Nanobody design review: a thioredoxin domain-containing protein from Ignavigranum ruoffiae

The site on this Ignavigranum ruoffiae thioredoxin domain-containing protein posed a problem of mixed chemistry. Along a helix and its neighbouring loops, methionine and valines lay among lysines, glutamines and a glutamate, so a binder had to cover nonpolar surface without leaving buried polar groups unpaired. All structures and binding changes here were computed from modelled interfaces, not measured.

Target sequence: MDIIILGPVSQACMKLEQAIVKTVVKLGIDAHIMHNMDESEQRKYEELEPPILLINNQVVCSGHVPDQTEIESLLQEHVE

Starting nanobody: QVQLVESGGGLVQAGGSLRLSCAASGRIDDIDFVGWFRQAPGKEREFVAAIGWEYDLTYYADSVKGRFTISRDNAKNTVYLQMNSLKPEDTAVYYCAADLPDNPYSSGWNPDYWGQGTQVTVSS

Predicted complex (target, then binder):
Amino acid sequence: MDIIILGPVSQACMKLEQAIVKTVVKLGIDAHIMHNMDESEQRKYEELEPPILLINNQVVCSGHVPDQTEIESLLQEHVE
Amino acid sequence: QVQLVESGGGLVQAGGSLRLSCAASGRIDDIDFVGWFRQAPGKEREFVAAIGWEYDLTYYADSVKGRFTISRDNAKNTVYLQMNSLKPEDTAVYYCAADLPDNPYSSGWNPDYWGQGTQVTVSS
């Protein structure tokens, strides 16, 4: 499972990345987590507001930090 | 309440190194991130680096990537900033800062607690 937080070094992106790490550990998911700060990658999603959360190259939410229950649901939907 | 005490500042020649320490005390169990800001005379305070209190998540300003390393020692409740390859433009007062989990979301990182600051002076 590949997880990307797309956005700048910001309070929302930092808190989202930490919440993802906590949830991956809690659920025992094998995941690669990356915070991508590249503006050219962000431009591909020009109508979306950071943080932009991608799971396996699919945007699952943007513009806010989902709570732990929502994060668990999003991650579980992508577990095979 | 959380208290943050910086140490390790001083005068160093360009190309030199310093290690800053930030000792945290008080109600530290609720800290989310700890890190460093700096403020040069006549400039706005700017972000330098941050580290997660529980997880090894690190963040750096572009101006210090590859030169500065943030770390922590949980047994001592202390965060360190190893500053290598120092330049005159790194001259500033360096502030340790920390936030809580319920700190409101905003652009940038806006910590709840601040230290008193330690002076770093890099001579040419």
């Amino acid at each position: 499972m590949d997880i990307i937080i797309l956005g700048p070094v910001s309070q929302a992106c930092m808190k989202l990345e930490q919440a993802i790490v906590k949830t991956v550990v809690k659920l025992g998911i094998d995941a690669h987590i990356m915070h991508n700060m590249d503006e050219s990658e962000q431009r591909k999603y020009e109508e979306l507001e950071p943080p932009i959360l991608l799971i396996n190259n699919q945007v699952v939410c943007s513009g806010h930090v989902p709570d732990q229950t929502e994060i668990e649901s999003l991650l579980q939907e992508h577990v095979e | 309440q959380v208290q943050l005490v910086e140490s390790g500042g001083g005068l160093v020649q360009a190309g030199g190194s310093l290690r800053l320490s930030c000792a945290a005390s008080g109600r530290i169990d609720d800290i989310d991130f700890v890190g460093w800001f700096r403020q040069a005379p006549g400039k706005e305070r700017e972000f330098v680096a941050a580290i997660g209190w529980e997880y090894d998540l690190t963040y750096y300003a572009d101006s210090v990537k590859g030169r500065f390393t943030i770390s922590r020692d949980n047994a001592k409740n202390t965060v360190y900033l190893q500053m290598n390859s120092l330049k005159p433009e790194d001259t500033a007062v360096y502030y340790c800062a920390a936030d809580l989990p319920d700190n409101p979301y905003s652009s940038g990182w806006n910590p709840d607690y601040w230290g008193q600051g330690t002076q770093v002076t890099v001579s040419s």

Numbering is sequential along each chain and follows no antibody scheme. Initially, the binder's CDR1 and CDR2 lay along the target helix, its D32 and D99 formed salt bridges with target K15, and its CDR3 gathered around target Q11. Each round was built on the baseline, the best design up to that point.

1. With Y59L and N103S introduced, the predicted verdict for binding was impairment. Binder Y59 had rested against target V9, M14 and H35 and hydrogen-bonded to E17, while binder N103 had bonded to target Q11. Leucine lacks tyrosine's ring and hydroxyl, and serine is shorter than asparagine, but the variant could not be placed reliably enough to confirm either loss.

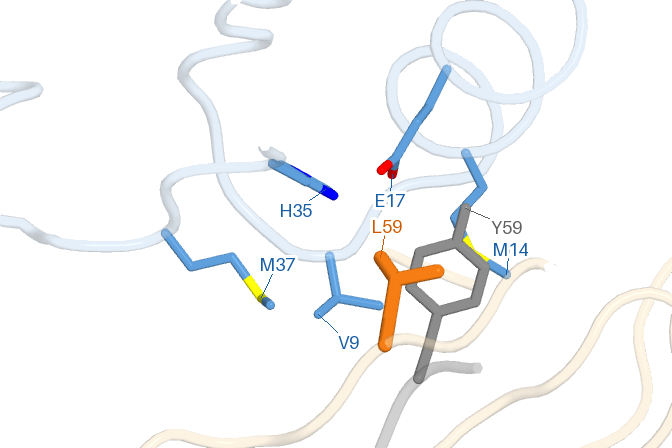
Y59L is shown with target V9, M14, E17, H35 and M37, with the old side chain gray, the new one orange and target residues blue. Dashes in these pictures mark polar contacts in a single prediction; only those that persist from model to model count as bonds in the text.

2. With P101V and G108I, the design ranked far below the baseline in predicted binding. Binder G108 had shared a backbone hydrogen bond with target Q11, whereas P101 only grazed target K15. No dependable pose emerged, though a branched side chain may have crowded a spot where glycine allowed close approach.

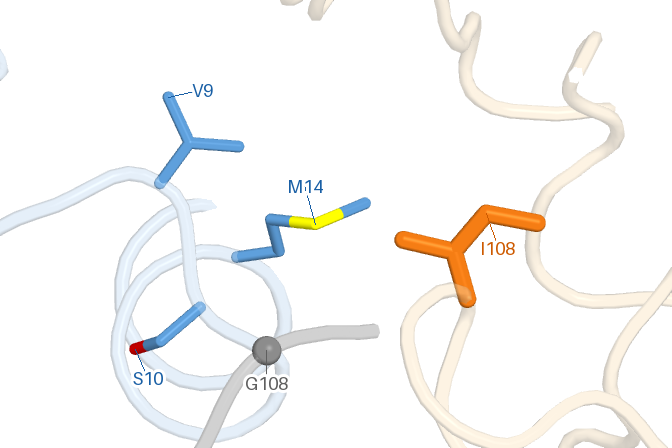
G108I is overlaid on the earlier design's pose, beside target V9, S10 and M14.

3. On making L100D, N103S and N110L, computed binding went down. The binder lost the backbone hydrogen bond from position 100 to target K15, and the bonds from 103 and 110 to target Q11. Thinning this polar network was a plausible cause, with no single mutation isolated.

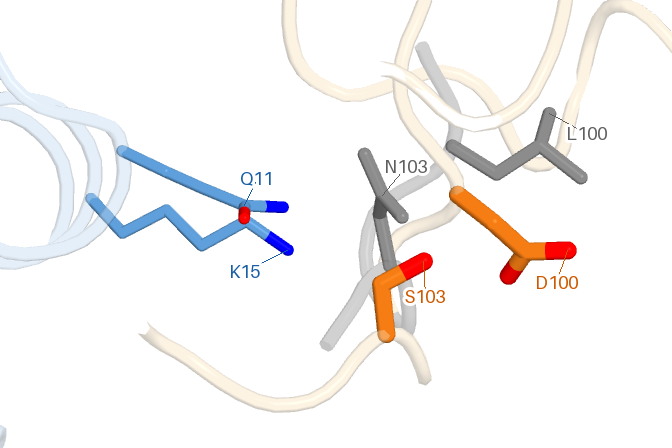
N103S and L100D are shown with target Q11 and K15.

4. Modelled binding strength for the Y55R, P104H and G108E variant seemed lower than for the baseline. Binder Y55 had covered target Q18, V21 and K22, and the backbones of P104 and G108 had bonded to target Q11. Arginine might have been repelled by that lysine, or CDR3 distorted, but the new pose was too uncertain to tell.

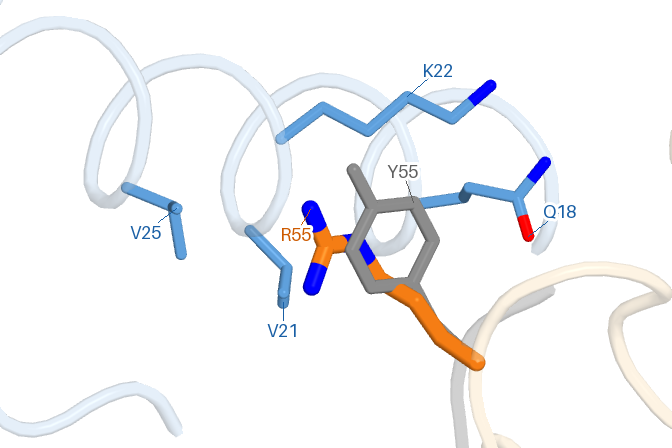
Y55R is shown with target Q18, V21, K22 and V25.

5. With Y55F, Y105D and P111L, the binder was predicted to hold the target more avidly, and this became the baseline. Binder F55 left target Q18 for V21, K22 and V25, a more hydrophobic stretch suited to a ring without a hydroxyl. D105 traded tyrosine's broad packing for a backbone bond to target Q11, which L111 just brushed. Binder F47 and A50 gained contact with target M14, although D32 lost its salt bridge and hydrogen bond. Credit belonged to the combination.

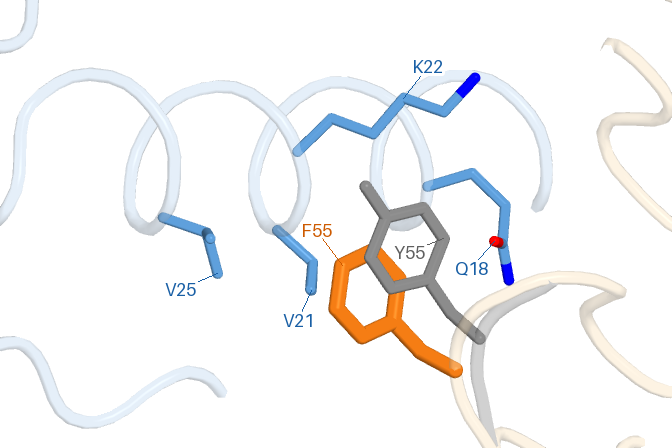
Y55F is shown with target Q18, V21, K22 and V25.

6. Once F33L and N110L were introduced, the computed verdict was severe impairment. Binder F33 had leaned on target M14, while N110 by now only skimmed target Q11. Aromatic rings pair well with methionine, so losing one may have mattered, but there was no trustworthy pose to check.

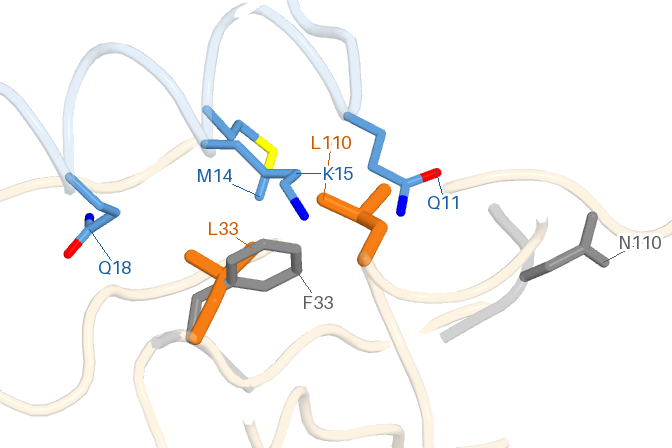
F33L and N110L are overlaid on the earlier design's pose, beside target Q11, M14, K15 and Q18.

7. With P101E and S106T, the design ranked above the baseline as a predicted binder, and both were kept. Binder E101 turned a glancing contact into a salt bridge with target K22. T106 retained serine's backbone bond to target A12 and its packing against A12 and K15, and also reached target V65, probably through the added methyl. Binder D32 regained its salt bridge with target K15.

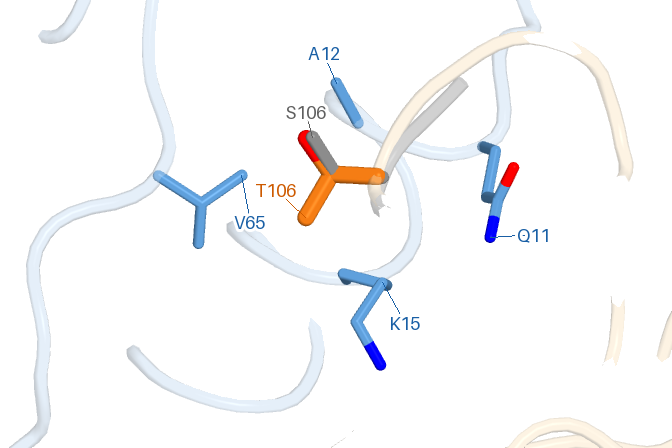
S106T is shown with target Q11, A12, K15 and V65.

8. After I28T and L57I, predicted binding stayed about the same, and neither was kept. Binder position 28 had no consistent target contact with either residue. I57 added target V21 to leucine's contact with E17, without evident benefit in this pairing.

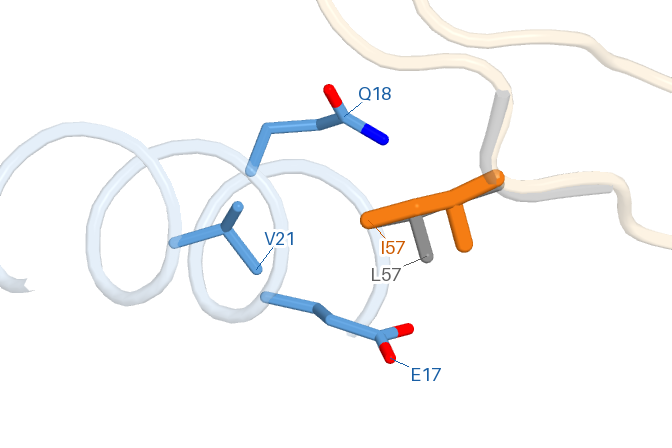
L57I is shown with target E17, Q18 and V21.

9. Computed binding strength for the E101K, W109F and L111P variant was far lower than for the baseline. Binder K101 put a positive charge beside target K22, presumably turning attraction into repulsion. F109 preserved tryptophan's contacts, but P111 drew back from target Q11, and binder T106 and S107 lost their backbone bonds to the target. Charge reversal therefore may not have been the only cost.

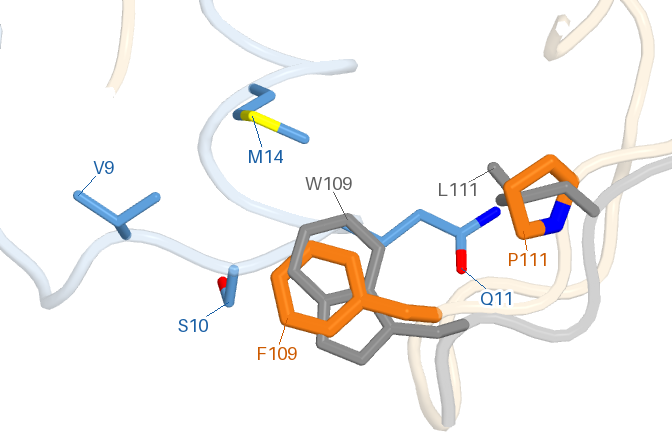
W109F and L111P are shown with target V9, S10, Q11 and M14.

10. With L100D and N110S, the binder was expected to bind less avidly. D100 kept the backbone bond to target K15 and S110 gained one to target Q11, while binder D32 lost its packing against target Q18. These contacts did not clearly explain the decline.

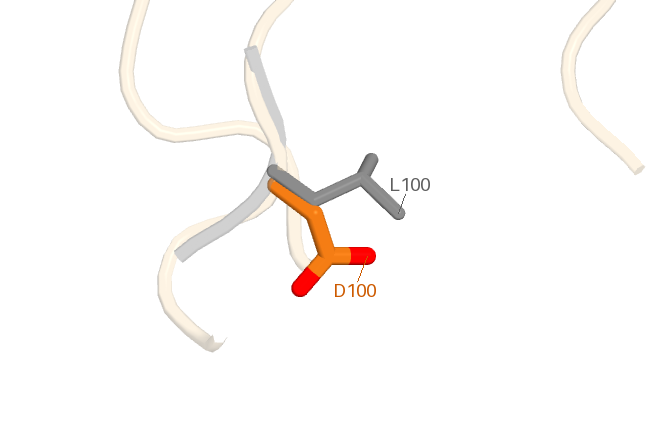
L100D is shown with no target residue near enough to draw.

11. When I28T and S107V were introduced, the predicted verdict was essentially no change, and the baseline stood. Binder position 28 again made no lasting contact. Position 107 bonded to target Q11 through its backbone both before and after, which may explain why valine was tolerated.

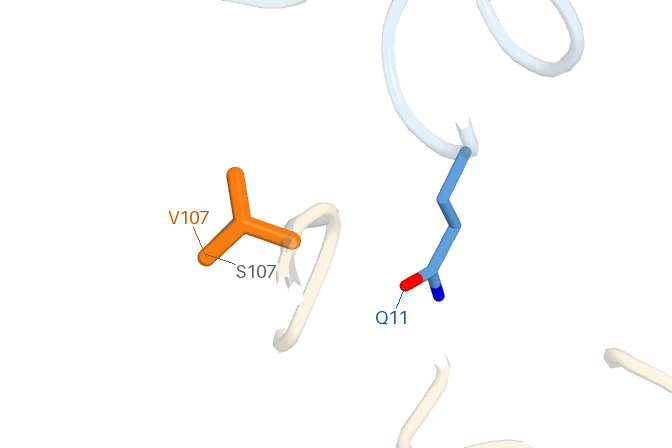
S107V is shown with target Q11.

12. With D32K and Y59V, the design fell far below the baseline in modelled binding. Binder D32 had paired with target K15, and Y59 had touched target M14 and hydrogen-bonded to E17 and Q18. Lysine would oppose the target's charge and valine could not supply those bonds, though with the pose unresolved both explanations remained inferences.

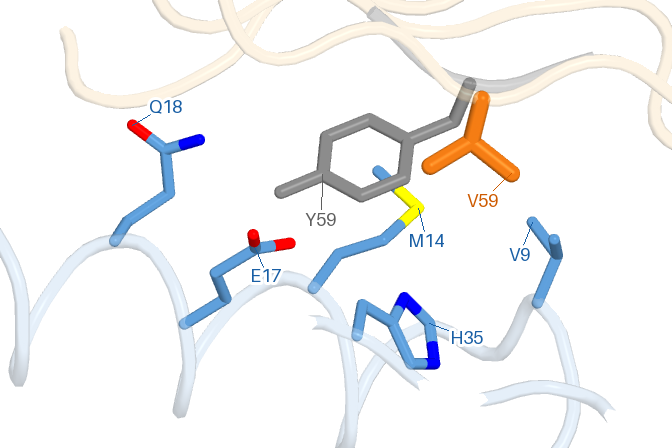
Y59V is overlaid on the earlier design's pose, beside target V9, M14, E17, Q18 and H35.

13. On making L57I and D102R, predicted binding went up, giving a new baseline. Binder I57 spread from target E17 to M14, Q18 and V21 as well. Binder D32 gained hydrogen bonds to target Q18, and Y59 one to the backbone of target C13, while F47 and W109 left target M14. R102, like the aspartate before it, made no stable contact. Since L57I had brought no gain in round 8, D102R may have contributed indirectly, through loop shape or overall charge.

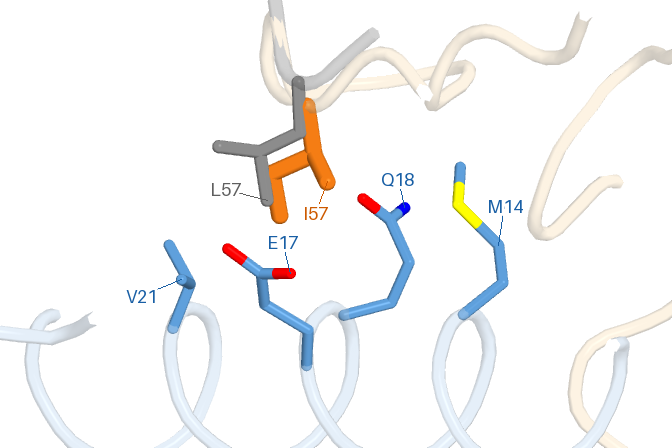
L57I is shown with target M14, E17, Q18 and V21.

14. Predicted binding strength for the I57Q and G108S variant was far lower than for the baseline. Binder Q57 touched only target E17, and D32 lost its hydrogen bonds to target Q18. A polar amide probably suited the surface between target M14 and V21 poorly. S108 remained marginal to the interface, although replacing glycine could have strained the loop.

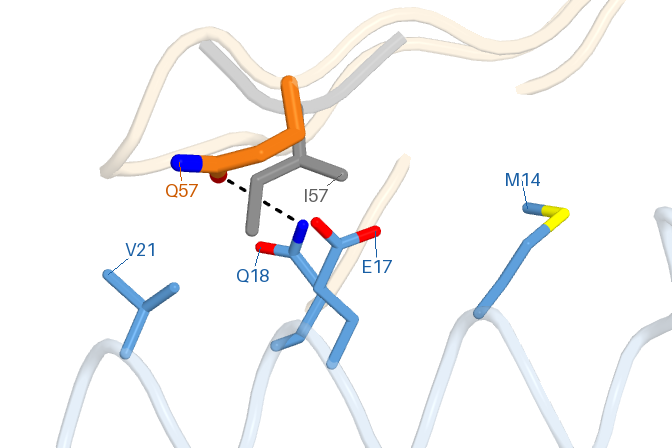
I57Q is shown with target M14, E17, Q18 and V21.

15. With I57L, D105Y and T106S, the modelled binder held the target less avidly. L57 lost target M14 and Q18, S106 lost target V65, and Y105 kept the backbone bond to target Q11. Binder D32 again gave up its bonds to target Q18. The beta-branched isoleucine and threonine seemed to fill their places better.

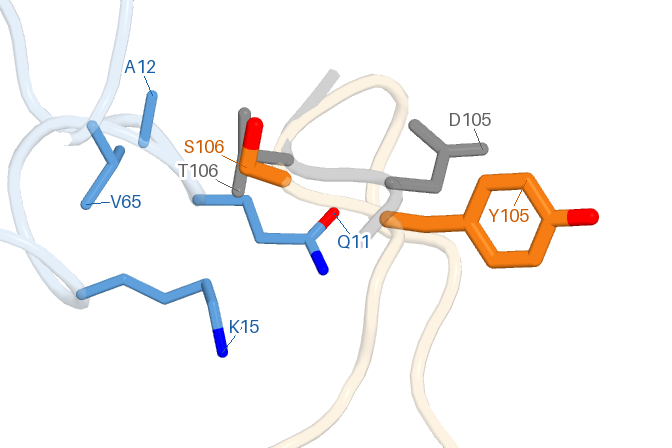
T106S and D105Y are shown with target Q11, A12, K15 and V65.

16. With F55Y and Y59A introduced, the computed verdict was impairment. Binder Y55 touched the same residues as phenylalanine had. A59 retained only target V9, losing tyrosine's packing against target C13, M14 and H35 and its hydrogen bonds to C13, E17 and H35. That truncation looked the likelier cause.

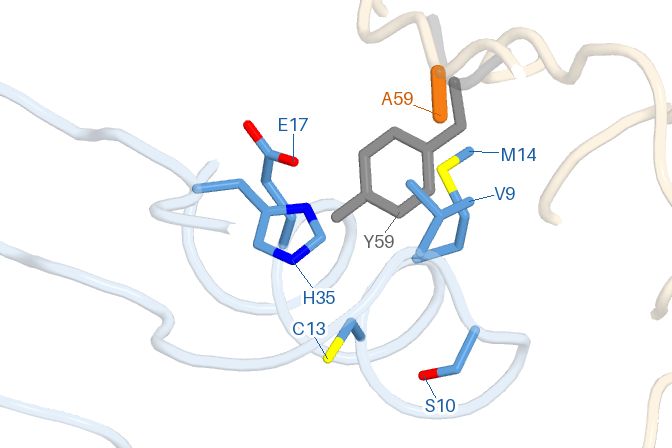
Y59A is shown with target V9, S10, C13, M14, E17 and H35.

17. With F55Y, E101D and T106S, the design ranked below the baseline in predicted binding. Binder Y55 kept the ring's contacts, and D101 still paired with target K22. S106 exchanged threonine's hold on target A12, K15 and V65 for a hydrogen bond to Q11, while binder D105 lost its own bond to Q11 and settled against A12 and V65. This rearrangement may have been costly, but the other mutations could not be cleared.

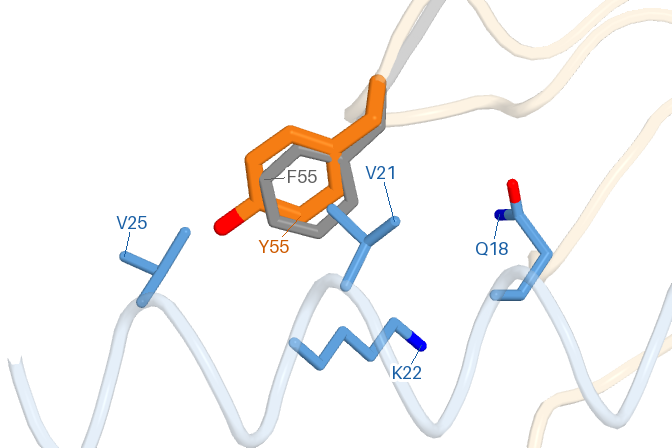
F55Y is shown with target Q18, V21, K22 and V25.

18. With F55P, I57L and L111V, the binder was predicted to bind far less avidly. P55 gained a backbone bond to target Q18 but no longer reached K22 or V25, and L57 lost target M14 and V21. Binder D32 parted from target Q18, while position 111 stayed peripheral. Uncovering the helix's nonpolar face probably accounted for much of the drop.

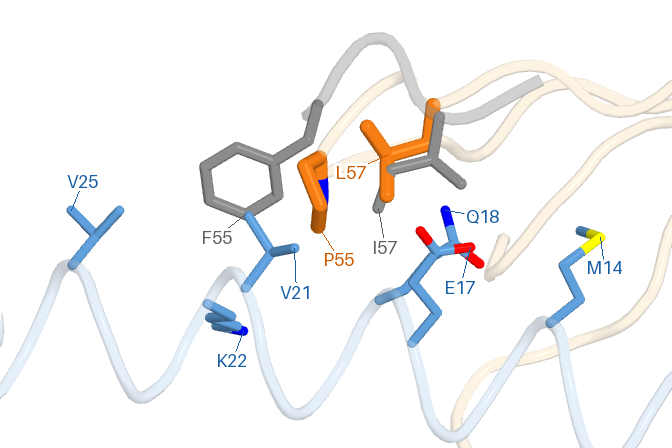
F55P and I57L are shown with target M14, E17, Q18, V21, K22 and V25.

The best design came from round 13 and carried Y55F, L57I, P101E, D102R, Y105D, S106T and P111L. Its predicted binding was far better than that of the starting nanobody, and its interface was modelled with confidence.

Final nanobody: QVQLVESGGGLVQAGGSLRLSCAASGRIDDIDFVGWFRQAPGKEREFVAAIGWEFDITYYADSVKGRFTISRDNAKNTVYLQMNSLKPEDTAVYYCAADLERNPDTSGWNLDYWGQGTQVTVSS

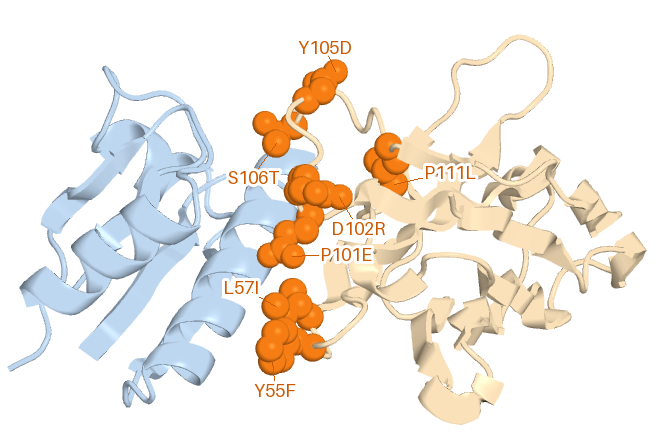
The final complex is shown with the target pale blue, the binder pale orange and side chains that differ from the start as orange spheres.

Overall, the predictions favored nonpolar cover for the target helix, with acids facing its lysines. On the binder, that meant phenylalanine at 55 over target V21 and V25, isoleucine at 57 between target M14 and V21, and F33 against target M14. Tyrosine at 59 supplied both a ring and hydrogen bonds. Binder D32 and D99 paired with target K15, and E101 with target K22. In CDR3, threonine at 106 reached target A12 and V65, W109 covered target V9 to Q11, and the backbones of 105, 109 and 110 held target Q11.

The predictions went against variants with lysine at binder position 32 or 101, a smaller aliphatic residue at 33 or 59, proline at 55, glutamine at 57, aspartate at 100, or any tested replacement for G108. Because the mutations always came in groups, these are preferences inferred from combinations, and they are best supported where the modelled contacts agreed.